Biochemist: The target is a mannose-6-phosphate isomerase-like protein of the cupin superfamily, from Actinomycetes.

Target sequence: MPDLSVGTYCIPAGGVDTQSPHTEDEIYVVTSGRARIVTPDGEAEVGPGAVIFVPTGEEHRFVDITEDLTLLVVFGPAYGSRATSHA

Starting minibinder: SLRVRMRMRREGDEIVVDLVDEDGEPYTLEMKVISKMGSPRRFKRMLRRFIEIEEDPEIRRKAEIVLAVLEELERDGELPDFVAVFRVRR

Co-folded model of the target and the binder:
């Protein structure tokens, strides 16, 4: 039984990050591309090799995507708050 | 676990860590706080699990470096609750 889920999230250059706030903690690992991540309290440039922790409920968006952005997204605990992903 | 030698400094709103891993490979980790509502304990737990399953050795090593730095900061009592971006480079 996994205590986390892993997926891929891609936003093309010039694209719009349309994510809704999540009920899980997340780790993003940028595998390719360039962008900025923005929260209400700050921002940072991101590119390949960036590792980002976003706790449950934290508002964030990837913006200024200048090269096609590919992310590994790690969720944990996986779907526990929604009880929909027990596999 | 990584046995590393680290040097840390503040540069504006970033913490910069220069380190050398057990194989002698140098890394620079830049950590920027972009929110104050994080939970480092949960982040570390997720990283440990991710390291166990990640098959790409370059991605796995980056996660290992972030985890090692978080562990050292926690031992030193320097680990605040925050959301951070870690940029790991050689």
């Amino acid at each position: 039984m996994p205590d986390l889920s892993v997926g891929t999230y891609c936003i093309p250059a010039g694209g719009v990050d349309t994510q809704s706030p999540h009920t899980e903690d997340e780790i993003y690992v940028v595998t390719s591309g360039r962008a900025r991540i923005v929260t209400p309290d700050g921002e940072a440039e991101v590119g390949p090799g960036a590792v980002i922790f976003v706790p449950t409920g934290e508002e964030h968006r990837f913006v200024d995507i200048t090269e096609d952005l590919t992310l590994l997204v790690v969720f944990g605990p996986a779907y526990g708050s929604r009880a929909t992903s027990h596999a | 676990s990584l046995r590393v030698r680290m040097r840390m400094r503040r540069e504006g709103d970033e913490i910069v860590v220069d380190l050398v891993d057990e194989d002698g490979e140098p890394y620079t980790l830049e950590m920027k706080v972009i929110s104050k509502m994080g939970s480092p304990r949960r982040f570390k737990r997720m990283l440990r699990r991710f390291i166990e399953i990640e098959e790409d050795p370059e991605i796995r090593r980056k996660a290992e470096i972030v985890l090692a730095v978080l562990e050292e900061l926690e031992r030193d009592g320097e680990l605040p609750d925050f959301v951070a971006v870690f940029r790991v480079r050689r």

Structural biologist: All structures and binding outcomes here are computed predictions, not assay measurements.

Biochemist: Is binding preserved, improved or reduced following T28I/V85P in the binder?

Structural biologist: Greatly reduced, in the prediction. T28 has no stable target contact, but V85, in strand 4, rests against target A44 and I52. The mutant cannot be placed reliably. Proline may disrupt that strand's pairing with the target, though neither mutation is isolated.

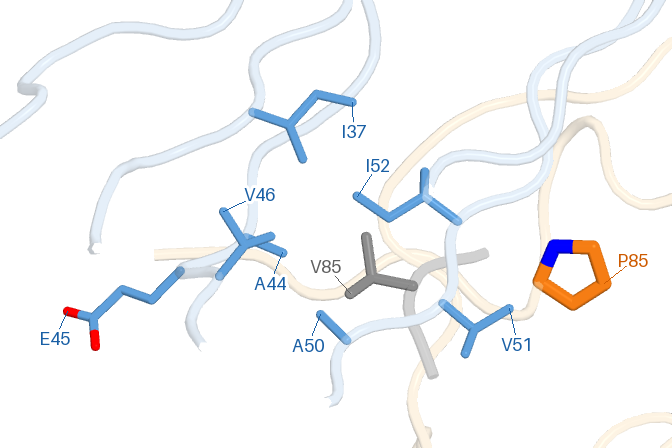
V85P overlaid on the parent's pose near target A44, V46 and I52, with the old side chain gray, the new one orange and target residues blue. Only one of the repeated predictions is pictured each time, with dashes for its possible hydrogen bonds; only those that persist from model to model count as bonds in the text.

Biochemist: Does I34L/V66L leave binding better or worse than with the parent sequence?

Structural biologist: Predicted to be worse. Residue 34, in strand 3, keeps its backbone hydrogen bond to target T39 but trades target I37 and G42 for A44. Residue 66, in helix 2, still meets target V51, while binder K62 leaves target G49.

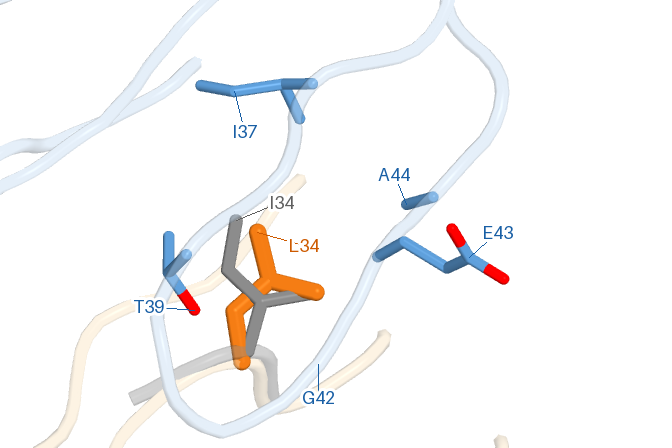
I34L beside target I37, T39, G42, E43 and A44.

Biochemist: How would you describe the impact of F50L/V83S?

Structural biologist: Positive, by prediction, so this becomes the parent sequence. In helix 1, L50 keeps target V74 but releases V29, which binder I59 picks up. S83 only brushes target F53, V54 and P55, whereas valine lay against P55 and E58. Binder V88 gains a backbone hydrogen bond with target G49, so longer strand pairing may contribute.

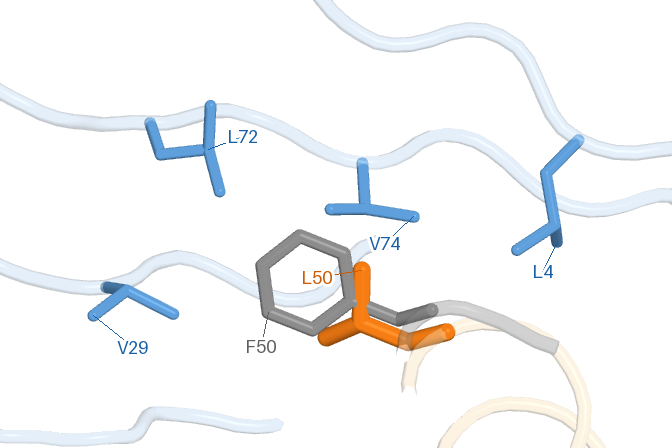
F50L with target L4, V29, L72 and V74.

Biochemist: Evaluate M37Y/R49I: better binder, worse binder or equivalent?

Structural biologist: A worse binder, as modelled. I49 contacts target P2 and L4 but cannot form arginine's salt bridge to target D3, a plausible cost. In a binder loop, M37's contact with target E58 gives way to glancing contacts from tyrosine.

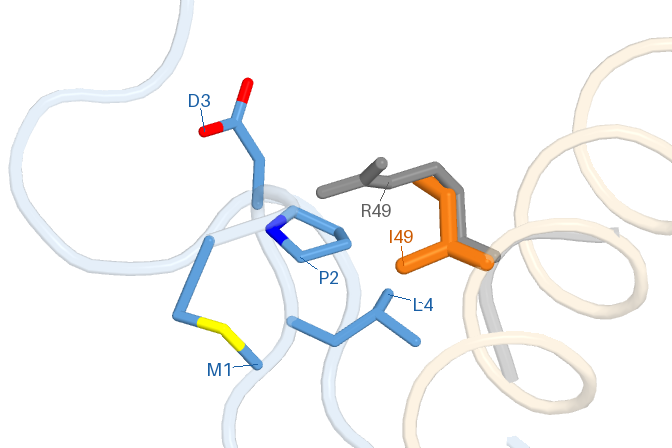
R49I near target P2, D3 and L4.

Biochemist: How does E54S/V66I/F86H alter recognition of the target?

Structural biologist: Predicted recognition worsens sharply, with no dependable binding position. In the parent, E54 only grazes target L72, while V66 and F86 both cover target V51. The more polar histidine may suit that hydrophobic patch poorly, but the mutations' effects cannot be separated.

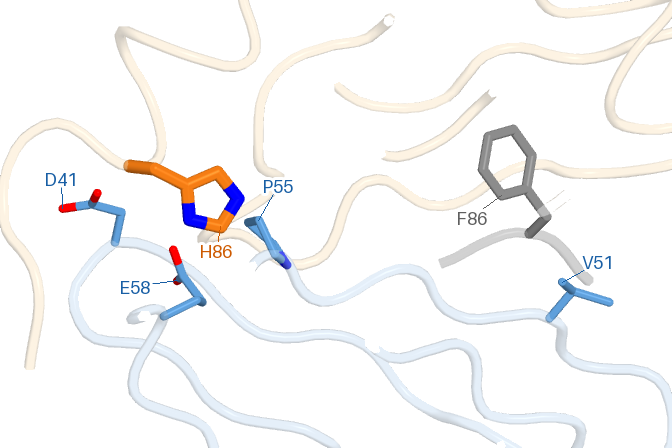
F86H overlaid on the parent's pose, with target D41, V51, P55 and E58.

Biochemist: Predict the effect of I34L/M46F on complex formation.

Structural biologist: It is predicted to be strongly disfavoured. M46, in helix 1, nestles among target L4, D25 to I27 and V74 to G76. Phenylalanine loses E26, V74 and G76, and binder L47 and L50 lose contacts too, suggesting that a rigid ring fits less well than flexible methionine. L34 also drops a backbone hydrogen bond with target G42.

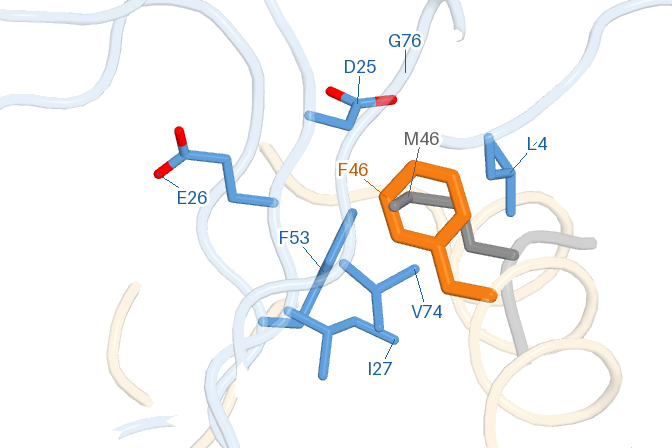
M46F among target L4, D25, I27 and V74.

Biochemist: Is binding preserved, improved or reduced following I34A/V66M/F82L?

Structural biologist: Predicted binding is much reduced, and no convincing complex emerges. Alanine removes most of the side chain that meets target I37, T39 and E43, which may matter. However, V66 against target V51 and F82 near target F53 change as well.

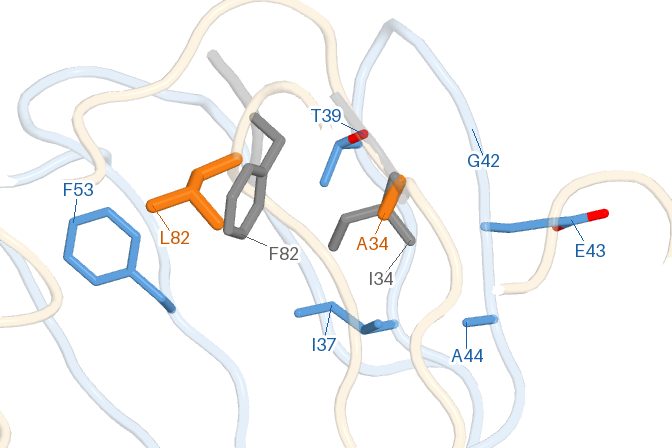
I34A and F82L with target I37, T39, E43 and F53.

Biochemist: Tell me whether I34S/S83W binds better or worse than the parent sequence.

Structural biologist: Far worse, by prediction. Neither new residue holds a target contact, and binder S35 loses its hydrogen bond to target E58. Serine may be too small and polar to replace isoleucine, and tryptophan too bulky beside target P55.

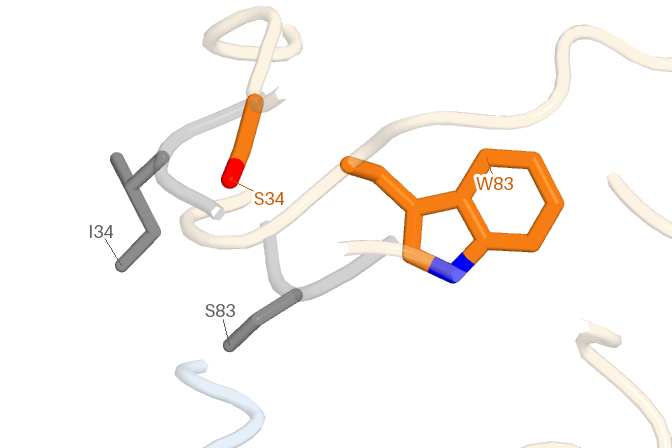
I34S and S83W, with the parent binder overlaid on the new pose.

Biochemist: What impact would you expect from I34L/M37K/E54T?

Structural biologist: Strongly positive, the prediction says, and all three mutations join the parent sequence. L34 keeps target I37, T39 and E43 without isoleucine's backbone hydrogen bonds. K37 leaves target E58 and skims D41 and P55, while T54 has no lasting contact. Binder F82 and S83 settle against target F53 and P55, respectively. Lysine may suit its acidic surroundings, but no single mutation earns the credit, and I34L also appears in poorer designs.

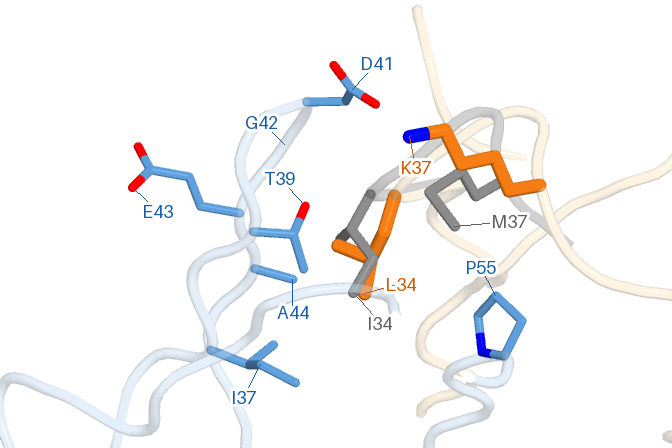
I34L and M37K near target I37, T39, D41 and P55.

Biochemist: Evaluate K32E/K62Y: better, worse or equivalent?

Structural biologist: A far worse predicted binder. Residue 32, in strand 3, stays against target A44 but loses its hydrogen bond to the backbone of target E43. Y62 meets target G49 as lysine did. Glutamate cannot replace lysine as a donor, and losing positive charge probably hurts against this acidic target.

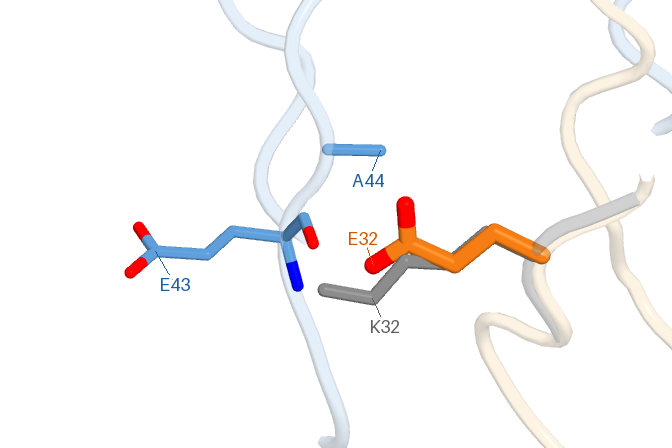
K32E beside target E43 and A44.

Biochemist: How does S39A/F43M change the way the binder recognises the target?

Structural biologist: Recognition worsens greatly in the model. F43, in helix 1, spans target I27 and F53, but methionine reaches only F53. A39 moves closer to target F53 while binder F82 loses it. The phenyl ring may be what bridges this hydrophobic surface.

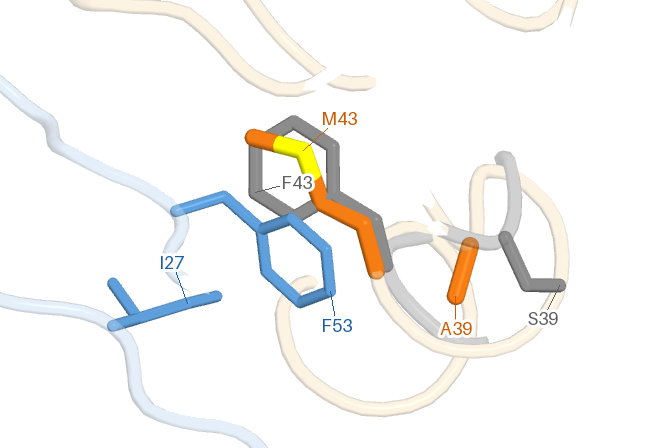
F43M and S39A with target I27 and F53.

Biochemist: What do you predict for complex formation with S39E/R49A/F86L?

Structural biologist: It is expected to be heavily disfavoured. L86 keeps its backbone pairing with target V51 but loses the ring's packing there. E39 still grazes target F53, and A49 still meets target L4, but binder F82 and M46 lose those respective partners. Thinner hydrophobic coverage may be responsible.

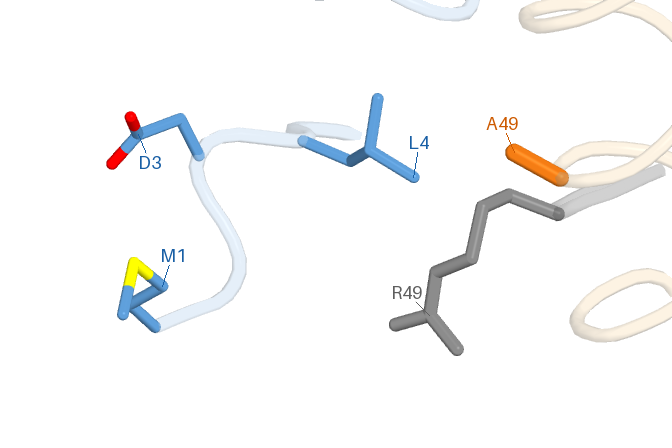
R49A near target M1, D3 and L4.

Biochemist: Does G38S/L47M/F82W preserve, improve or reduce binding?

Structural biologist: It markedly reduces predicted binding. S38 gains firmer contact with target P55, and M47 reaches target V51 as well as I27. However, W82 leaves target F53, and binder M46 and L50 lose target L4 and V74, respectively. The larger side chains may displace their neighbours.

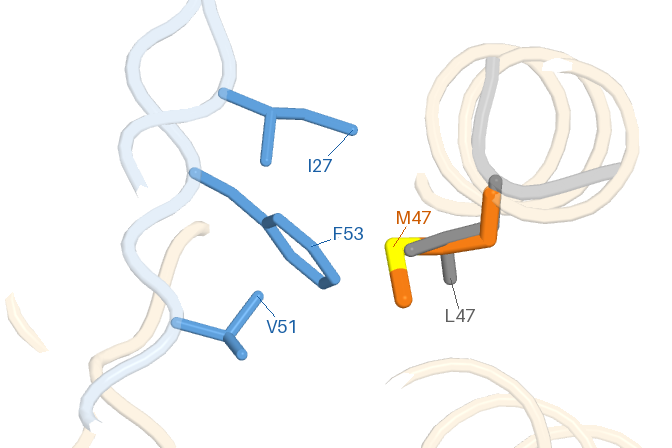
L47M with target I27, V51 and F53.

Biochemist: Is S39A/L47H/F86L better or worse than the parent sequence?

Structural biologist: Much worse, as computed. H47 still meets target I27, but puts a polar ring against a hydrophobic side chain. L86 again keeps only its backbone bond to target V51, and A39 loses serine's slight contact with target F53. Poorer hydrophobic packing is a plausible cause.

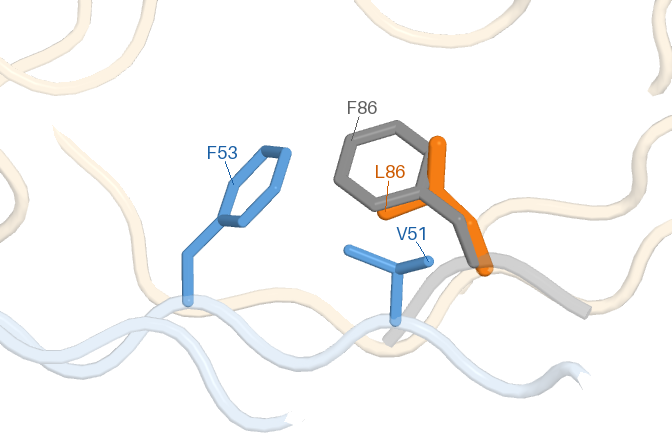
F86L beside target V51 and F53.

Biochemist: How would you describe the impact of R42H/S83L?

Structural biologist: Most likely very negative, going by the prediction. In helix 1, R42's salt bridge to target D25 becomes a hydrogen bond. L83 contacts target T39, V54, P55 and E58 but loses serine's hydrogen bond to E58, while binder L34 leaves target I37. The added packing apparently fails to compensate.

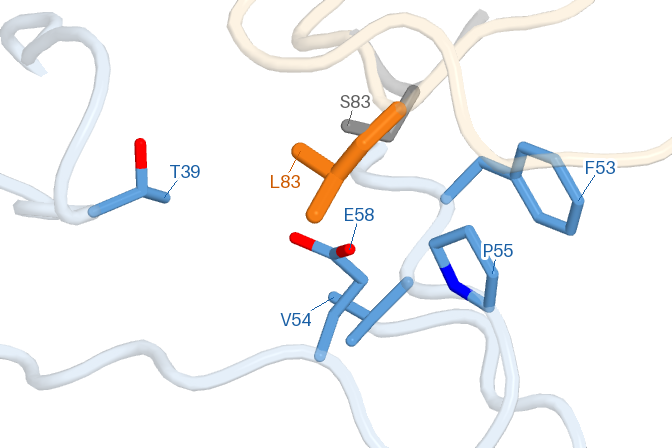
S83L among target T39, V54, P55 and E58.

Biochemist: Is L34A/S83D a better binder, a worse one or equivalent?

Structural biologist: Predicted to be far worse, with no trustworthy placement. Alanine probably cannot fill leucine's space against target I37, T39 and E43. Aspartate would also put a negative charge where S83 bonds to target E58, inviting repulsion.

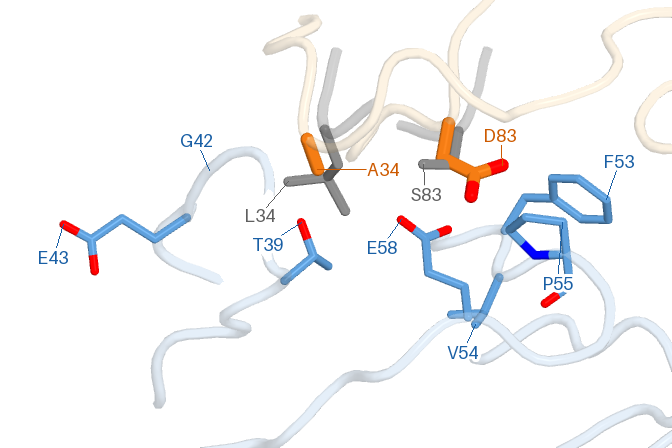
L34A and S83D with target T39, E43, P55 and E58.

Biochemist: How does F43W/I53L/F82I alter recognition?

Structural biologist: Modelled recognition worsens substantially. W43 keeps target F53 but shifts from I27 towards D25, V54 and P55. Binder L53 loosens against target L4, I82 leaves target F53, and binder S35 and S83 lose their hydrogen bonds to target E58. The larger ring may be reseating the interface.

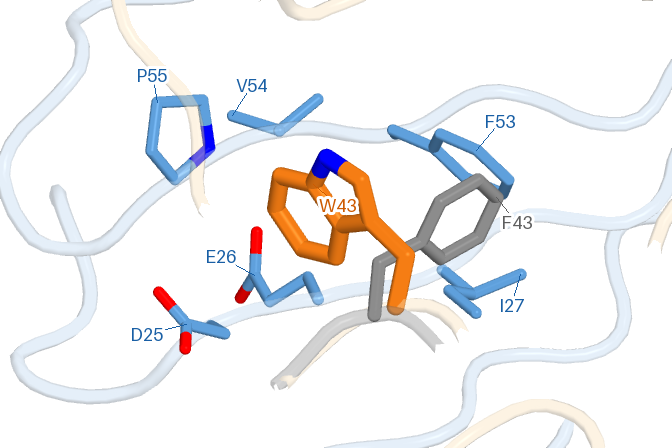
F43W near target D25, I27, F53 and P55.

Biochemist: Predict the outcome of L34I/L47I for complex formation.

Structural biologist: Formation is predicted to be strongly disfavoured. I34 keeps leucine's partners and regains the backbone hydrogen bond to target T39, and I47 still meets target I27. Those contacts don't explain the drop, although binder M46, F82 and S83 lose their packing against target L4, F53 and P55, respectively.

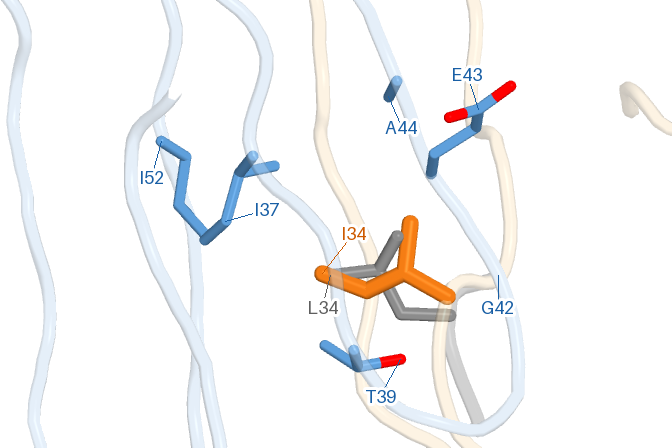
L34I beside target I37, T39 and E43.

Biochemist: Which design is best overall?

Structural biologist: The one carrying I34L/M37K/F50L/E54T/V83S. It is predicted to bind far better than the start, with a confidently modelled interface.

Final sequence: SLRVRMRMRREGDEIVVDLVDEDGEPYTLEMKVLSKKGSPRRFKRMLRRLIEITEDPEIRRKAEIVLAVLEELERDGELPDFSAVFRVRR

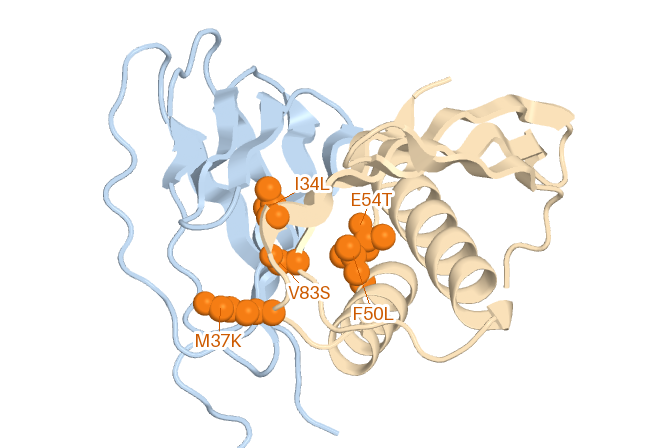
The whole final complex, with the target pale blue, the binder pale orange and side chains that differ from the start as orange spheres.

Biochemist: What does this target want from a binder?

Structural biologist: The predictions favour a paired strand beside a hydrophobic helix face, though preferences at single positions are inferred from combined mutations. Binder A84 and F86 form backbone hydrogen bonds with target F53 and V51, with V85 against target A44, V46 and I52. Phenylalanine suits binder positions 43, 82 and 86, over target I27, F53 and V51. Flexible M46, with L47 and L50, covers the surface around target I27 and V74, and binder position 34 needs a sizeable aliphatic side chain.

Around that core, they favour binder R42 for target D25, K32 for the backbone of target E43, and small hydrogen-bonding serines at 35 and 83 for target E58. They argue against proline in the pairing strand, small residues at 34, bulky or acidic residues at 83, histidine in the hydrophobic patch and removal of positive charge. Larger side chains also deserve caution, since their new contacts often come with losses elsewhere.